# Tuning a minibinder against Mytilus MgC1q17

The target is MgC1q17, a putative C1q domain containing protein from Mytilus.

Target sequence: MLKFWLIHLLTLTNFCVADQIFNFGCDSNSYTEKPAFLAFVKQHLSIPNEQIIKFDDVETNIGNHYNPLSGVFTTPKEGLYVMGCMIMAHADNDVHYKWMKNDTLILNGYVAKTGNPNSQTQSFVISLKRGDLISITKTGGGNIYGGRYSYMSGYLLN

Starting binder: SKLLSMEEFEEMAEEFMRRYFKLAGGYSSDDEEDFDASAFSEEEMQSMAQQFMNMIAERQRELAAQ

Folding the sequences together gives this model.
């Protein structure tokens, strides 16, 4: 089943991905570029708990390793990465969230309710392997503030 | 220059798909019957495959630079 899923998935992507690899591989990509991204929440976001926060308003996405449709950053290389976010809550709610590496918790976050829009900023350095999936999952509270306030970012340090 | 082997490609693909399905579906076992193709839209499947192939392209560039 998993192998058939894999074959099916690769078949669906054969034109777009092959074109990217073969058409761009000799031009500007004769050397490796350091992955980096910055993405914002575009519209105020109401999602169920345990869903990935999709930062769908992309400003920077070197190498296209951040997927705005899934909210997932896929590390193309092992190394030390600098990751960061700012999550802003609406005035009438708090927000609980967590950073995930694959299915493993990295750290928790919490934006307290204050009667005004409130926010929390996190920045950390983490050692990651090739193919690690990094995401932020909402675990509690209410709406997340859009309008390019709430963001997620990351880059390879070395 | 070195090329990505079929073995490494398959290992990367299998691990990537397993990790992505865990994120999206919350599956707790390696039981192949738990993978439901209808759980993902065609757009979601294409975006996941694009992410995988971007990672593969970077790995191939890294090998070629050695």
């Amino acid at each position: 089943m998993l192998k058939f899923w894999l074959i099916h998935l690769l078949t669906l992507t054969n034109f777009c991905v092959a074109d990217q690899i073969f058409n761009f591989g000799c031009d500007s990509n004769s050397y490796t570029e350091k992955p980096a991204f910055l993405a914002f929440v575009k519209q105020h976001l109401s999602i169920p708990n345990e869903q990935i926060i999709k930062f769908d308003d992309v400003e920077t996405n070197i190498g296209n390793h951040y997927n705005p449709l899934s909210g997932v950053f896929t590390t193309p290389k092992e190394g030390l990465y600098v990751m960061g976010c700012m999550i802003m809550a609406h005035a009438d709610n708090d927000v609980h969230y967590k950073w995930m590496k694959n299915d493993t918790l990295i750290l928790n976050g919490y934006v307290a309710k204050t009667g005004n829009p409130n926010s929390q900023t996190q920045s950390f350095v983490i050692s990651l392997k090739r193919g690690d999936l990094i995401s932020i999952t909402k675990t509690g509270g209410g709406n997340i503030y859009g309008g390019r306030y709430s963001y997620m970012s990351g880059y390879l340090l070395n | 220059s070195k090329l990505l082997s079929m073995e490494e490609f398959e290992e990367m693909a299998e691990e990537f798909m397993r990790r992505y399905f865990k994120l999206a579906g919350g599956y707790s076992s390696d039981d192949e019957e738990d993978f439901d193709a209808s759980a993902f839209s065609e757009e979601e499947m294409q975006s996941m495959a694009q992410q995988f192939m971007n990672m593969i392209a970077e790995r191939q560039r890294e090998l070629a630079a050695q």

Every structure and binding outcome here is a computed prediction, and none has been measured.

## Design 1: M48→I

What would you expect M48→I, in the binder's second helix, to do to binding strength, if anything?

Result: It is predicted to strengthen binding. Methionine only grazes target N67, and isoleucine grazes target W5 and N67. Elsewhere, binder S1 and A64 gain contact with target F24. The light contacts at position 48 do not explain the gain. This design becomes the parent, the best so far and the base for further mutations.

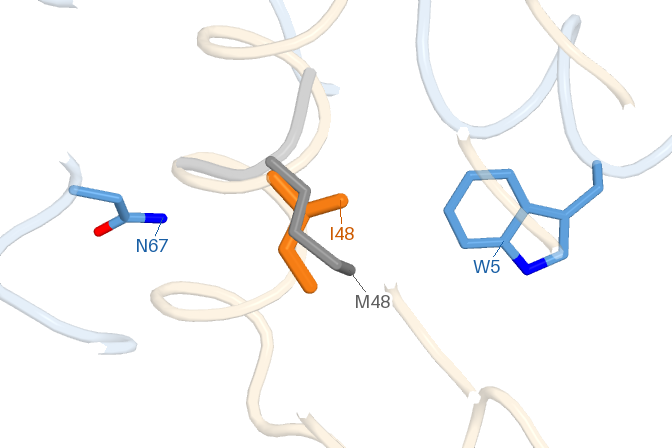
M48→I beside target W5 and N67, with the old side chain gray, the new one orange and target residues blue. Each close-up shows one of several predicted models, with close polar atoms joined by dashes; the text counts only contacts that most of the models share.

## Design 2: Y20→K

True or false: relative to the parent, Y20→K in the first helix would favor predicted binding?

Result: False; it is predicted to disfavor binding strongly. Binder Y20 hydrogen-bonds to target N67 and S70 and rests against S70, V72 and L133. With lysine, the binder cannot be placed reliably. A flexible, charged chain probably suits this partly hydrophobic patch poorly, and the parent stays.

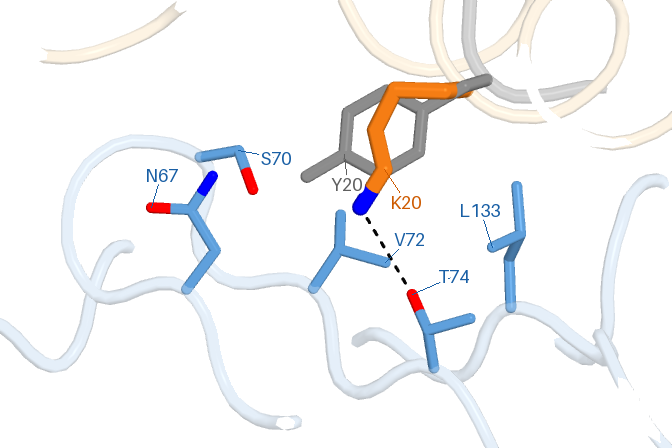
Y20→K with target N67, S70, V72, T74 and L133.

## Design 3: L3→Y and Q51→F

Would L3→Y in the N-terminal loop, with Q51→F in the second helix, be a step backward?

Result: Yes, predicted binding worsens greatly. In the parent, binder L3 touches target F24, while binder Q51 hydrogen-bonds to the backbone of target N64 and lies against H65 and N67. The variant yields no dependable complex. Phenylalanine cannot supply glutamine's hydrogen bond, a plausible cause, though either mutation could be responsible. Both are dropped.

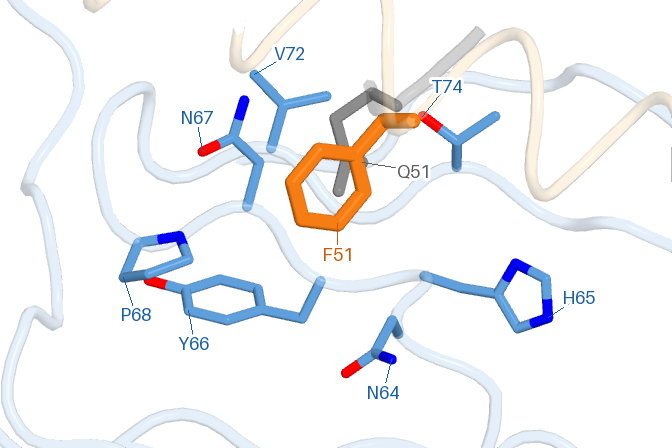
Q51→F with target N64, H65, Y66, N67, P68, V72 and T74.

## Design 4: F21→P

Does F21→P, in the first helix, improve predicted binding?

Result: No, it makes predicted binding much worse. Binder F21 leans on target W5, and with proline the binder's position becomes uncertain. Proline removes the aromatic ring and lacks the backbone NH that a helix uses, so it may also disturb neighboring binder Y20. The parent keeps F21.

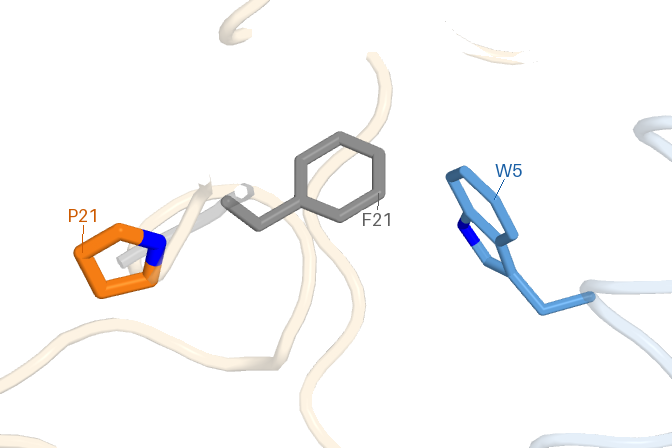
F21→P, laid onto the parent's pose, beside target W5.

## Design 5: M45→L and R61→K

Would M45→L and R61→K, both in the second helix, help or hurt the interaction?

Result: They are predicted to help. Binder position 45 shifts from target W5 to L9, and position 61 from target S30 to F24 and Y31. Binder S1, F9 and F16 lose contact with target F24, L6 and L133, respectively. Leucine against leucine and a lysine chain against aromatic rings are both reasonable pairings, but their effects cannot be separated. This design becomes the parent.

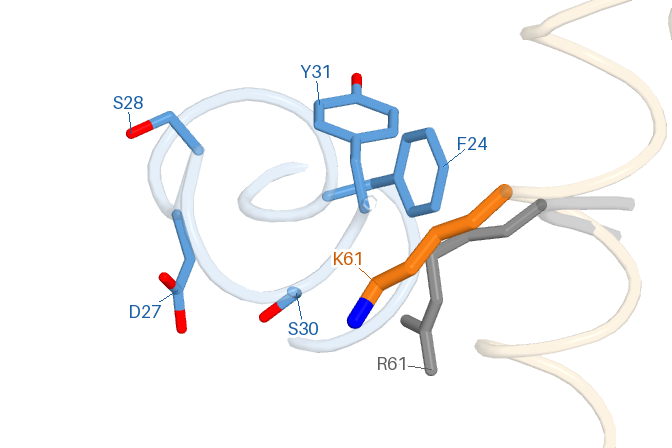
R61→K with target F24, D27, S28, S30 and Y31.

## Design 6: Y20→I and K61→R

Do Y20→I and K61→R leave predicted binding unchanged?

Result: No, predicted binding drops sharply. The parent sets Y20 on target S70, V72 and L133, and K61 on target F24 and Y31; the variant has no trustworthy placement. Earlier designs dock with R61, so suspicion falls on isoleucine, which lacks tyrosine's ring and hydroxyl. Neither mutation is kept.

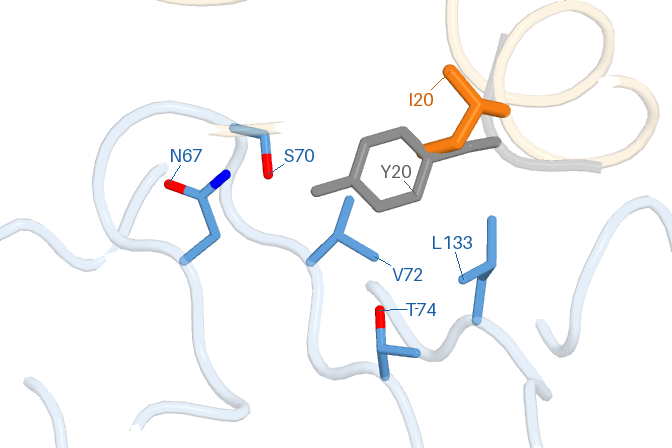
Y20→I with target N67, S70, V72, T74 and L133.

## Design 7: Q51→K and E58→A

What would you expect from Q51→K and E58→A, both in the second helix?

Result: Binding is predicted to weaken greatly. In the parent, Q51 bonds to the backbone of target N64, and E58 lies against target P76. No reliable arrangement emerges for the variant. Lysine may fit poorly where a neutral amide sat, and alanine may be too short to reach the proline. The parent stands.

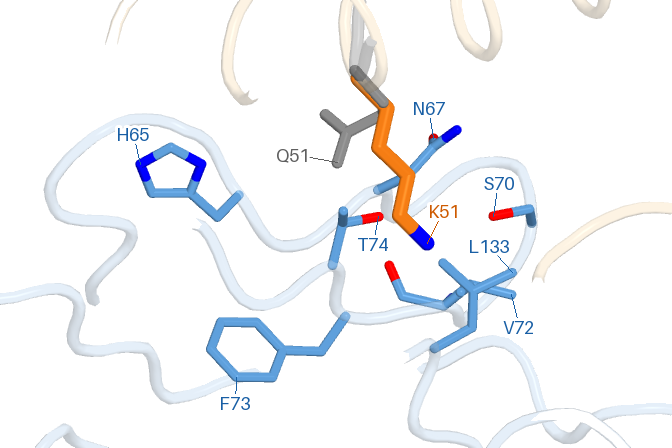
Q51→K, laid onto the parent's pose, with target H65, N67, S70, V72, F73, T74 and L133.

## Design 8: Y20→N and E44→T

True or false: Y20→N, with E44→T in the second helix, would favor predicted binding?

Result: False; computed binding is far poorer, and the model cannot settle on a complex. Binder E44 only brushes target K54 in the parent, so losing Y20 is the likelier cause. Asparagine can hydrogen-bond but is probably too small to span target S70, V72 and L133. Both mutations are discarded.

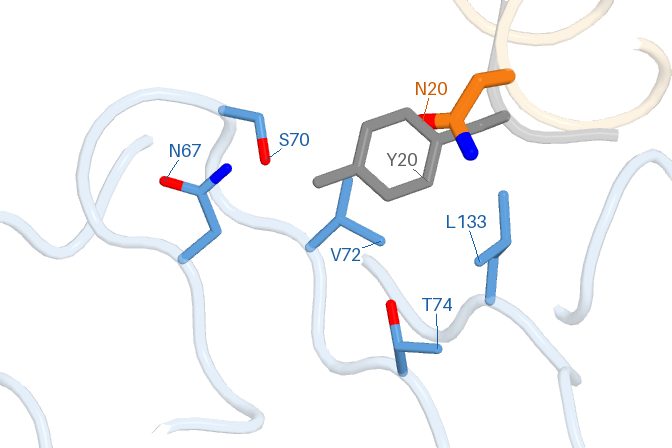
Y20→N with target N67, S70, V72, T74 and L133.

## Design 9: L23→H and M53→L

Would L23→H in the first helix and M53→L in the second set this binder back?

Result: No, the prediction is more like standing still. Binder L23 contacts target I52, V72 and L133. Histidine gives up I52, adds target M100, N102 and S135, and hydrogen-bonds to S135 and the N102 backbone. Binder position 53 moves from target V17 to L9. Meanwhile, binder R19 loses its salt bridge with target D132 and its packing against N102 and L133. Gains and losses may cancel, and the parent stays.

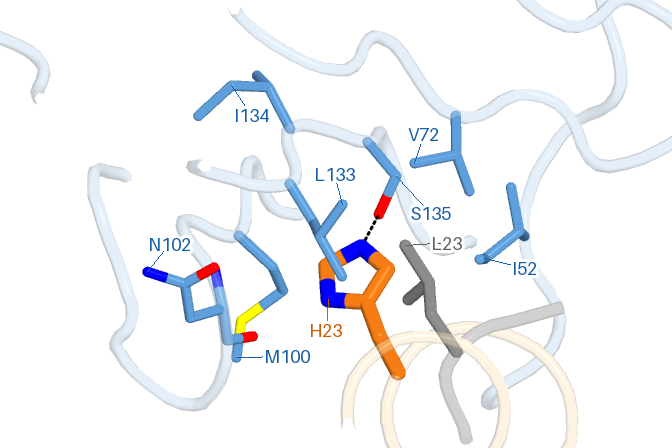
L23→H with target I52, V72, M100, N102, L133, I134 and S135.

## Design 10: Y20→F and L23→E

Do Y20→F and L23→E improve predicted binding?

Result: No, predicted binding is much worse, with no credible docking. Phenylalanine lacks the hydroxyl that binder Y20 offers target N67 and S70. Glutamate brings a charge to where binder L23 meets the hydrophobic target residues I52, V72 and L133. Either could be costly, and neither is retained.

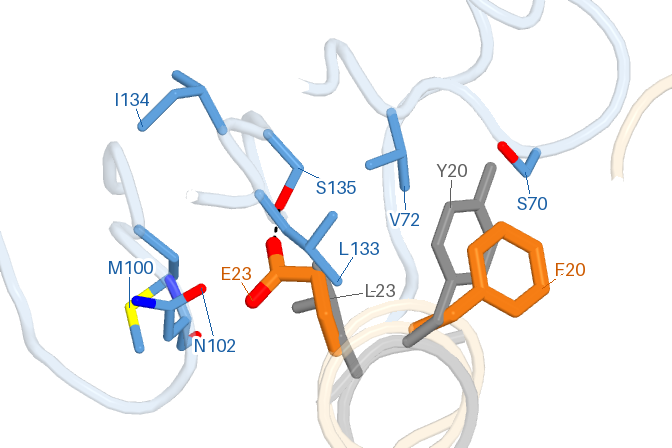
L23→E and Y20→F with target S70, V72, M100, N102, L133, I134 and S135.

## Design 11: Y20→E and K61→R

Would Y20→E with K61→R help or hurt?

Result: They are predicted to hurt badly, leaving the binding mode unresolved. The parent's K61 contacts with target F24 and Y31 may matter, but arginine merely restores the starting residue. More probably, a carboxylate is a poor substitute for tyrosine's ring against target V72 and L133. The parent is unchanged.

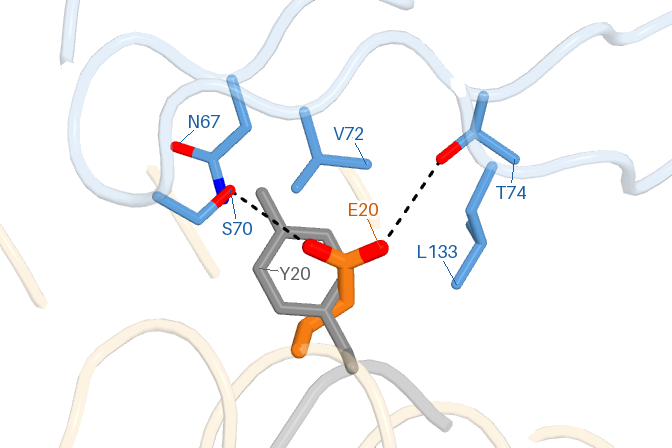
Y20→E with target N67, S70, V72, T74 and L133.

## Design 12: Y20→M

Does Y20→M alone leave predicted binding unchanged?

Result: No, predicted binding goes down. Methionine keeps tyrosine's contact with target V72 and L133 but loses the hydrogen bonds to N67 and S70. Binder Q51 also lets go of target N64 and H65. A flexible hydrophobic chain seems to do part of tyrosine's job, which may explain a milder loss than with lysine. The parent keeps Y20.

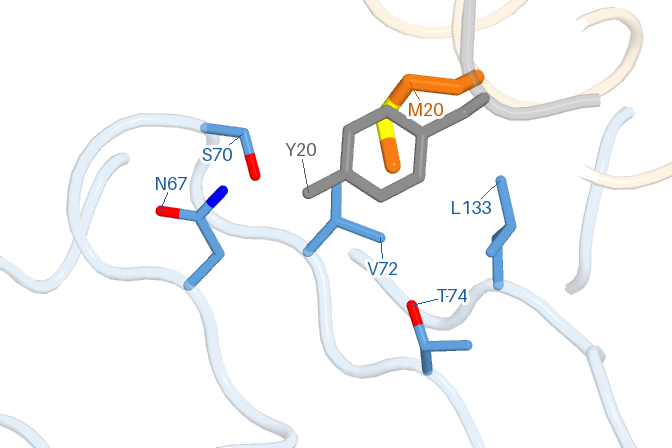
Y20→M with target N67, S70, V72, T74 and L133.

## Design 13: Y20→F and Q51→E

How would you expect Y20→F and Q51→E to affect binding, if at all?

Result: They are predicted to weaken it severely, and no convincing complex forms. Phenylalanine removes the hydroxyl facing target N67 and S70, while glutamate removes the amide that donates a hydrogen bond to the target's N64 backbone. Disrupting this polar cluster is a likely cause, though neither mutation is isolated. Both are left behind.

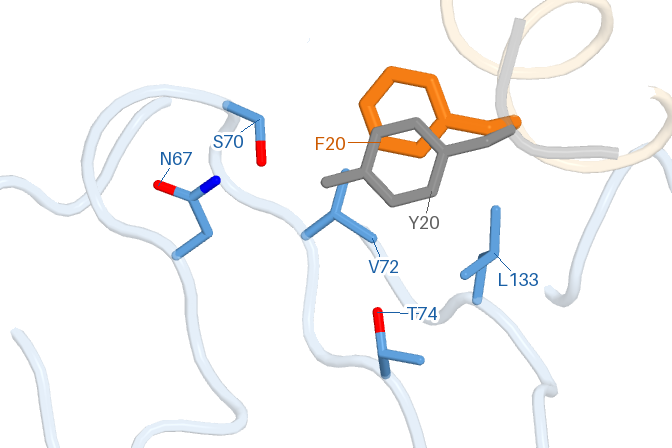
Y20→F with target N67, S70, V72, T74 and L133.

## Design 14: Q50→W and F52→I

True or false: Q50→W and F52→I, in the second helix, would favor predicted binding?

Result: False; modelled binding is far worse. Binder Q50 skims target Q20, whereas tryptophan settles against target N14 and V17. Binder F52 presses on target L10, whereas isoleucine scarcely reaches L9. Binder R19 also loses its hold on target N102, D132 and L133. Design 9 tolerates that same loss, so it is probably not the whole explanation. The parent stays.

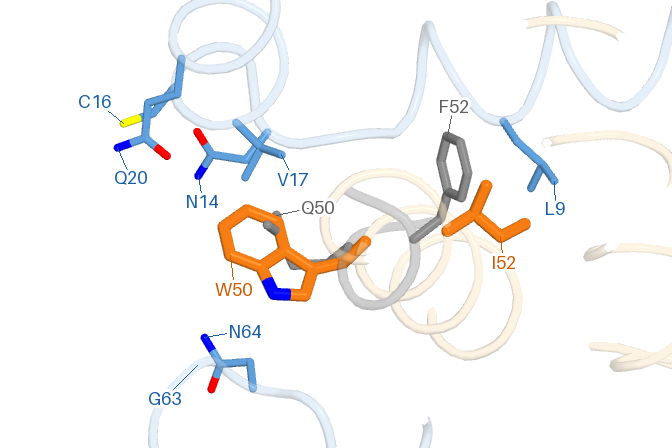
Q50→W and F52→I with target L9, N14, C16, V17, Q20, G63 and N64.

## Design 15: F16→Y and M17→E

Would F16→Y and M17→E, neighbors in the first helix, be a step backward?

Result: Yes, predicted binding worsens. Binder Y16 keeps phenylalanine's contact with target T74 and adds L133. Binder M17 nestles among target W5, L6 and L9, while glutamate meets L2 and W5. A charge beside this hydrophobic stretch plausibly causes the loss, although the mutations come together. The pair is not carried forward.

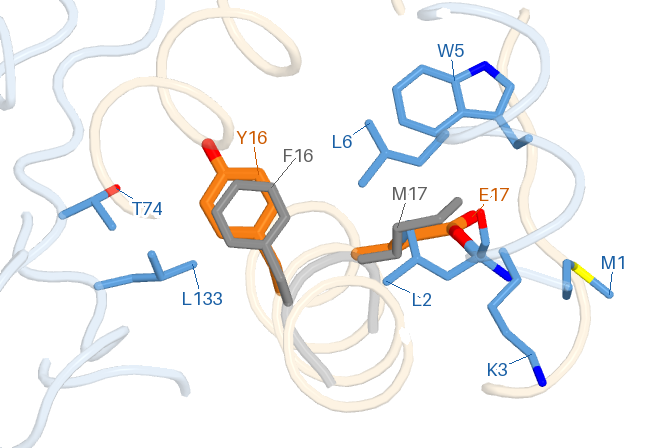
M17→E and F16→Y with target M1, L2, K3, W5, L6, T74 and L133.

## Design 16: I48→M and A49→S

Do I48→M and A49→S, in the second helix, improve predicted binding?

Result: No, they make predicted binding worse. Binder position 48 still grazes target N67 and now also W5, while position 49 trades faint contact with target L9 and T13 for W5 and L9. These contacts explain little. The decline agrees with design 1, whose mutation is reversed here, but serine's lower helix propensity could contribute. The parent holds.

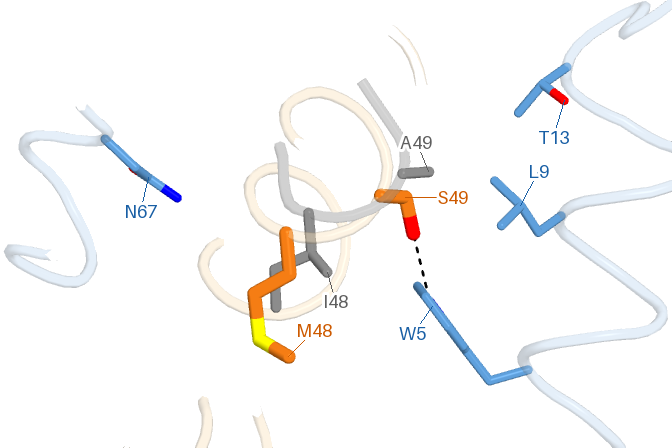
A49→S and I48→M with target W5, L9, T13 and N67.

## Design 17: F16→Y and A37→F

Would F16→Y, with A37→F in the loop between the helices, help or hurt?

Result: They are predicted to help. Binder Y16 again adds target L133 to T74, and binder F37 reaches target H8 as well as the W5 that alanine touches. Binder A13 and E14 also gather on target W5, and binder E44 forms a salt bridge with target K54. Binder Y20 and Q51 lose hydrogen bonds to target N67 and N64, respectively. Better enclosure of the tryptophan may underlie the gain, but neither mutation earns sole credit. Both enter the new parent.

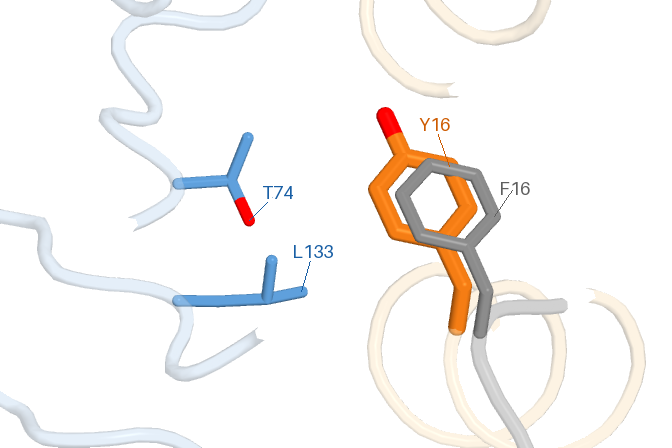
F16→Y with target T74 and L133.

## Design 18: M17→K and D30→K

Do M17→K and the loop mutation D30→K leave predicted binding unchanged?

Result: No, predicted binding falls steeply. Binder M17 contacts target W5 and L9, while lysine retains only W5. Binder position 30 has no lasting target contact before or after. As in design 15, charge at position 17 is the likelier problem, though an indirect effect of the loop remains possible. The parent stays.

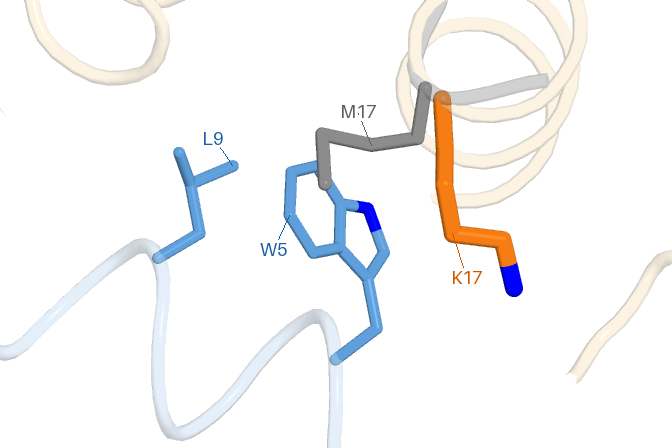
M17→K with target W5 and L9.

## What this target wants from a binder

Design 17 is the best overall and is predicted to bind far better than the start. It carries F16→Y, A37→F, M45→L, M48→I and R61→K.

Final binder: SKLLSMEEFEEMAEEYMRRYFKLAGGYSSDDEEDFDFSAFSEEELQSIAQQFMNMIAERQKELAAQ

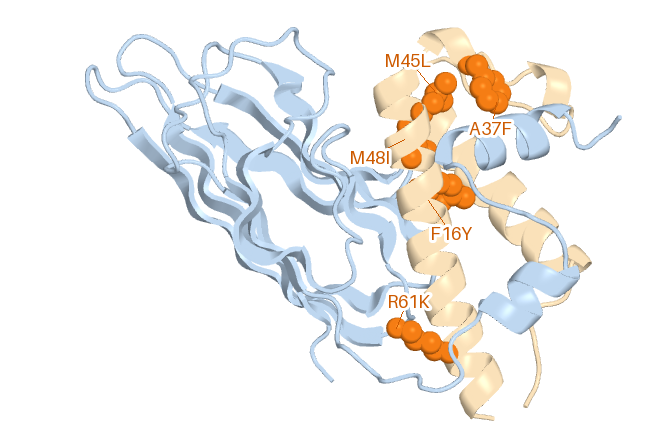
The whole final complex, with the target pale blue, the binder pale orange and side chains that differ from the start as orange spheres.

The predictions most clearly favor tyrosine at binder position 20, with its ring on target V72 and L133 and a hydrogen bond to S70. Every design replacing it fares worse. They also appear to favor a neutral amide at binder position 51, which finally hydrogen-bonds to target N67 and the backbones of H65 and V72, although that evidence comes from paired mutations.

Around target W5, H8 and L9, the predictions favor hydrophobic and aromatic side chains such as binder M17, F37 and L45. Isoleucine is preferred to methionine at binder position 48 despite its light contact. The best design also rests binder Y16 on target T74 and L133, and pairs binder R19, K22, E44 and E62 in salt bridges with target D132, D103, K54 and R130, respectively. Binder position 23 accommodates leucine and, alongside M53→L, histidine.

The predictions argue against proline at binder position 21 and, less directly, against charges at 17, 23 or 51 and the combination of Q50→W with F52→I. New contacts alone do not ensure better predicted binding, so check what a mutation displaces elsewhere.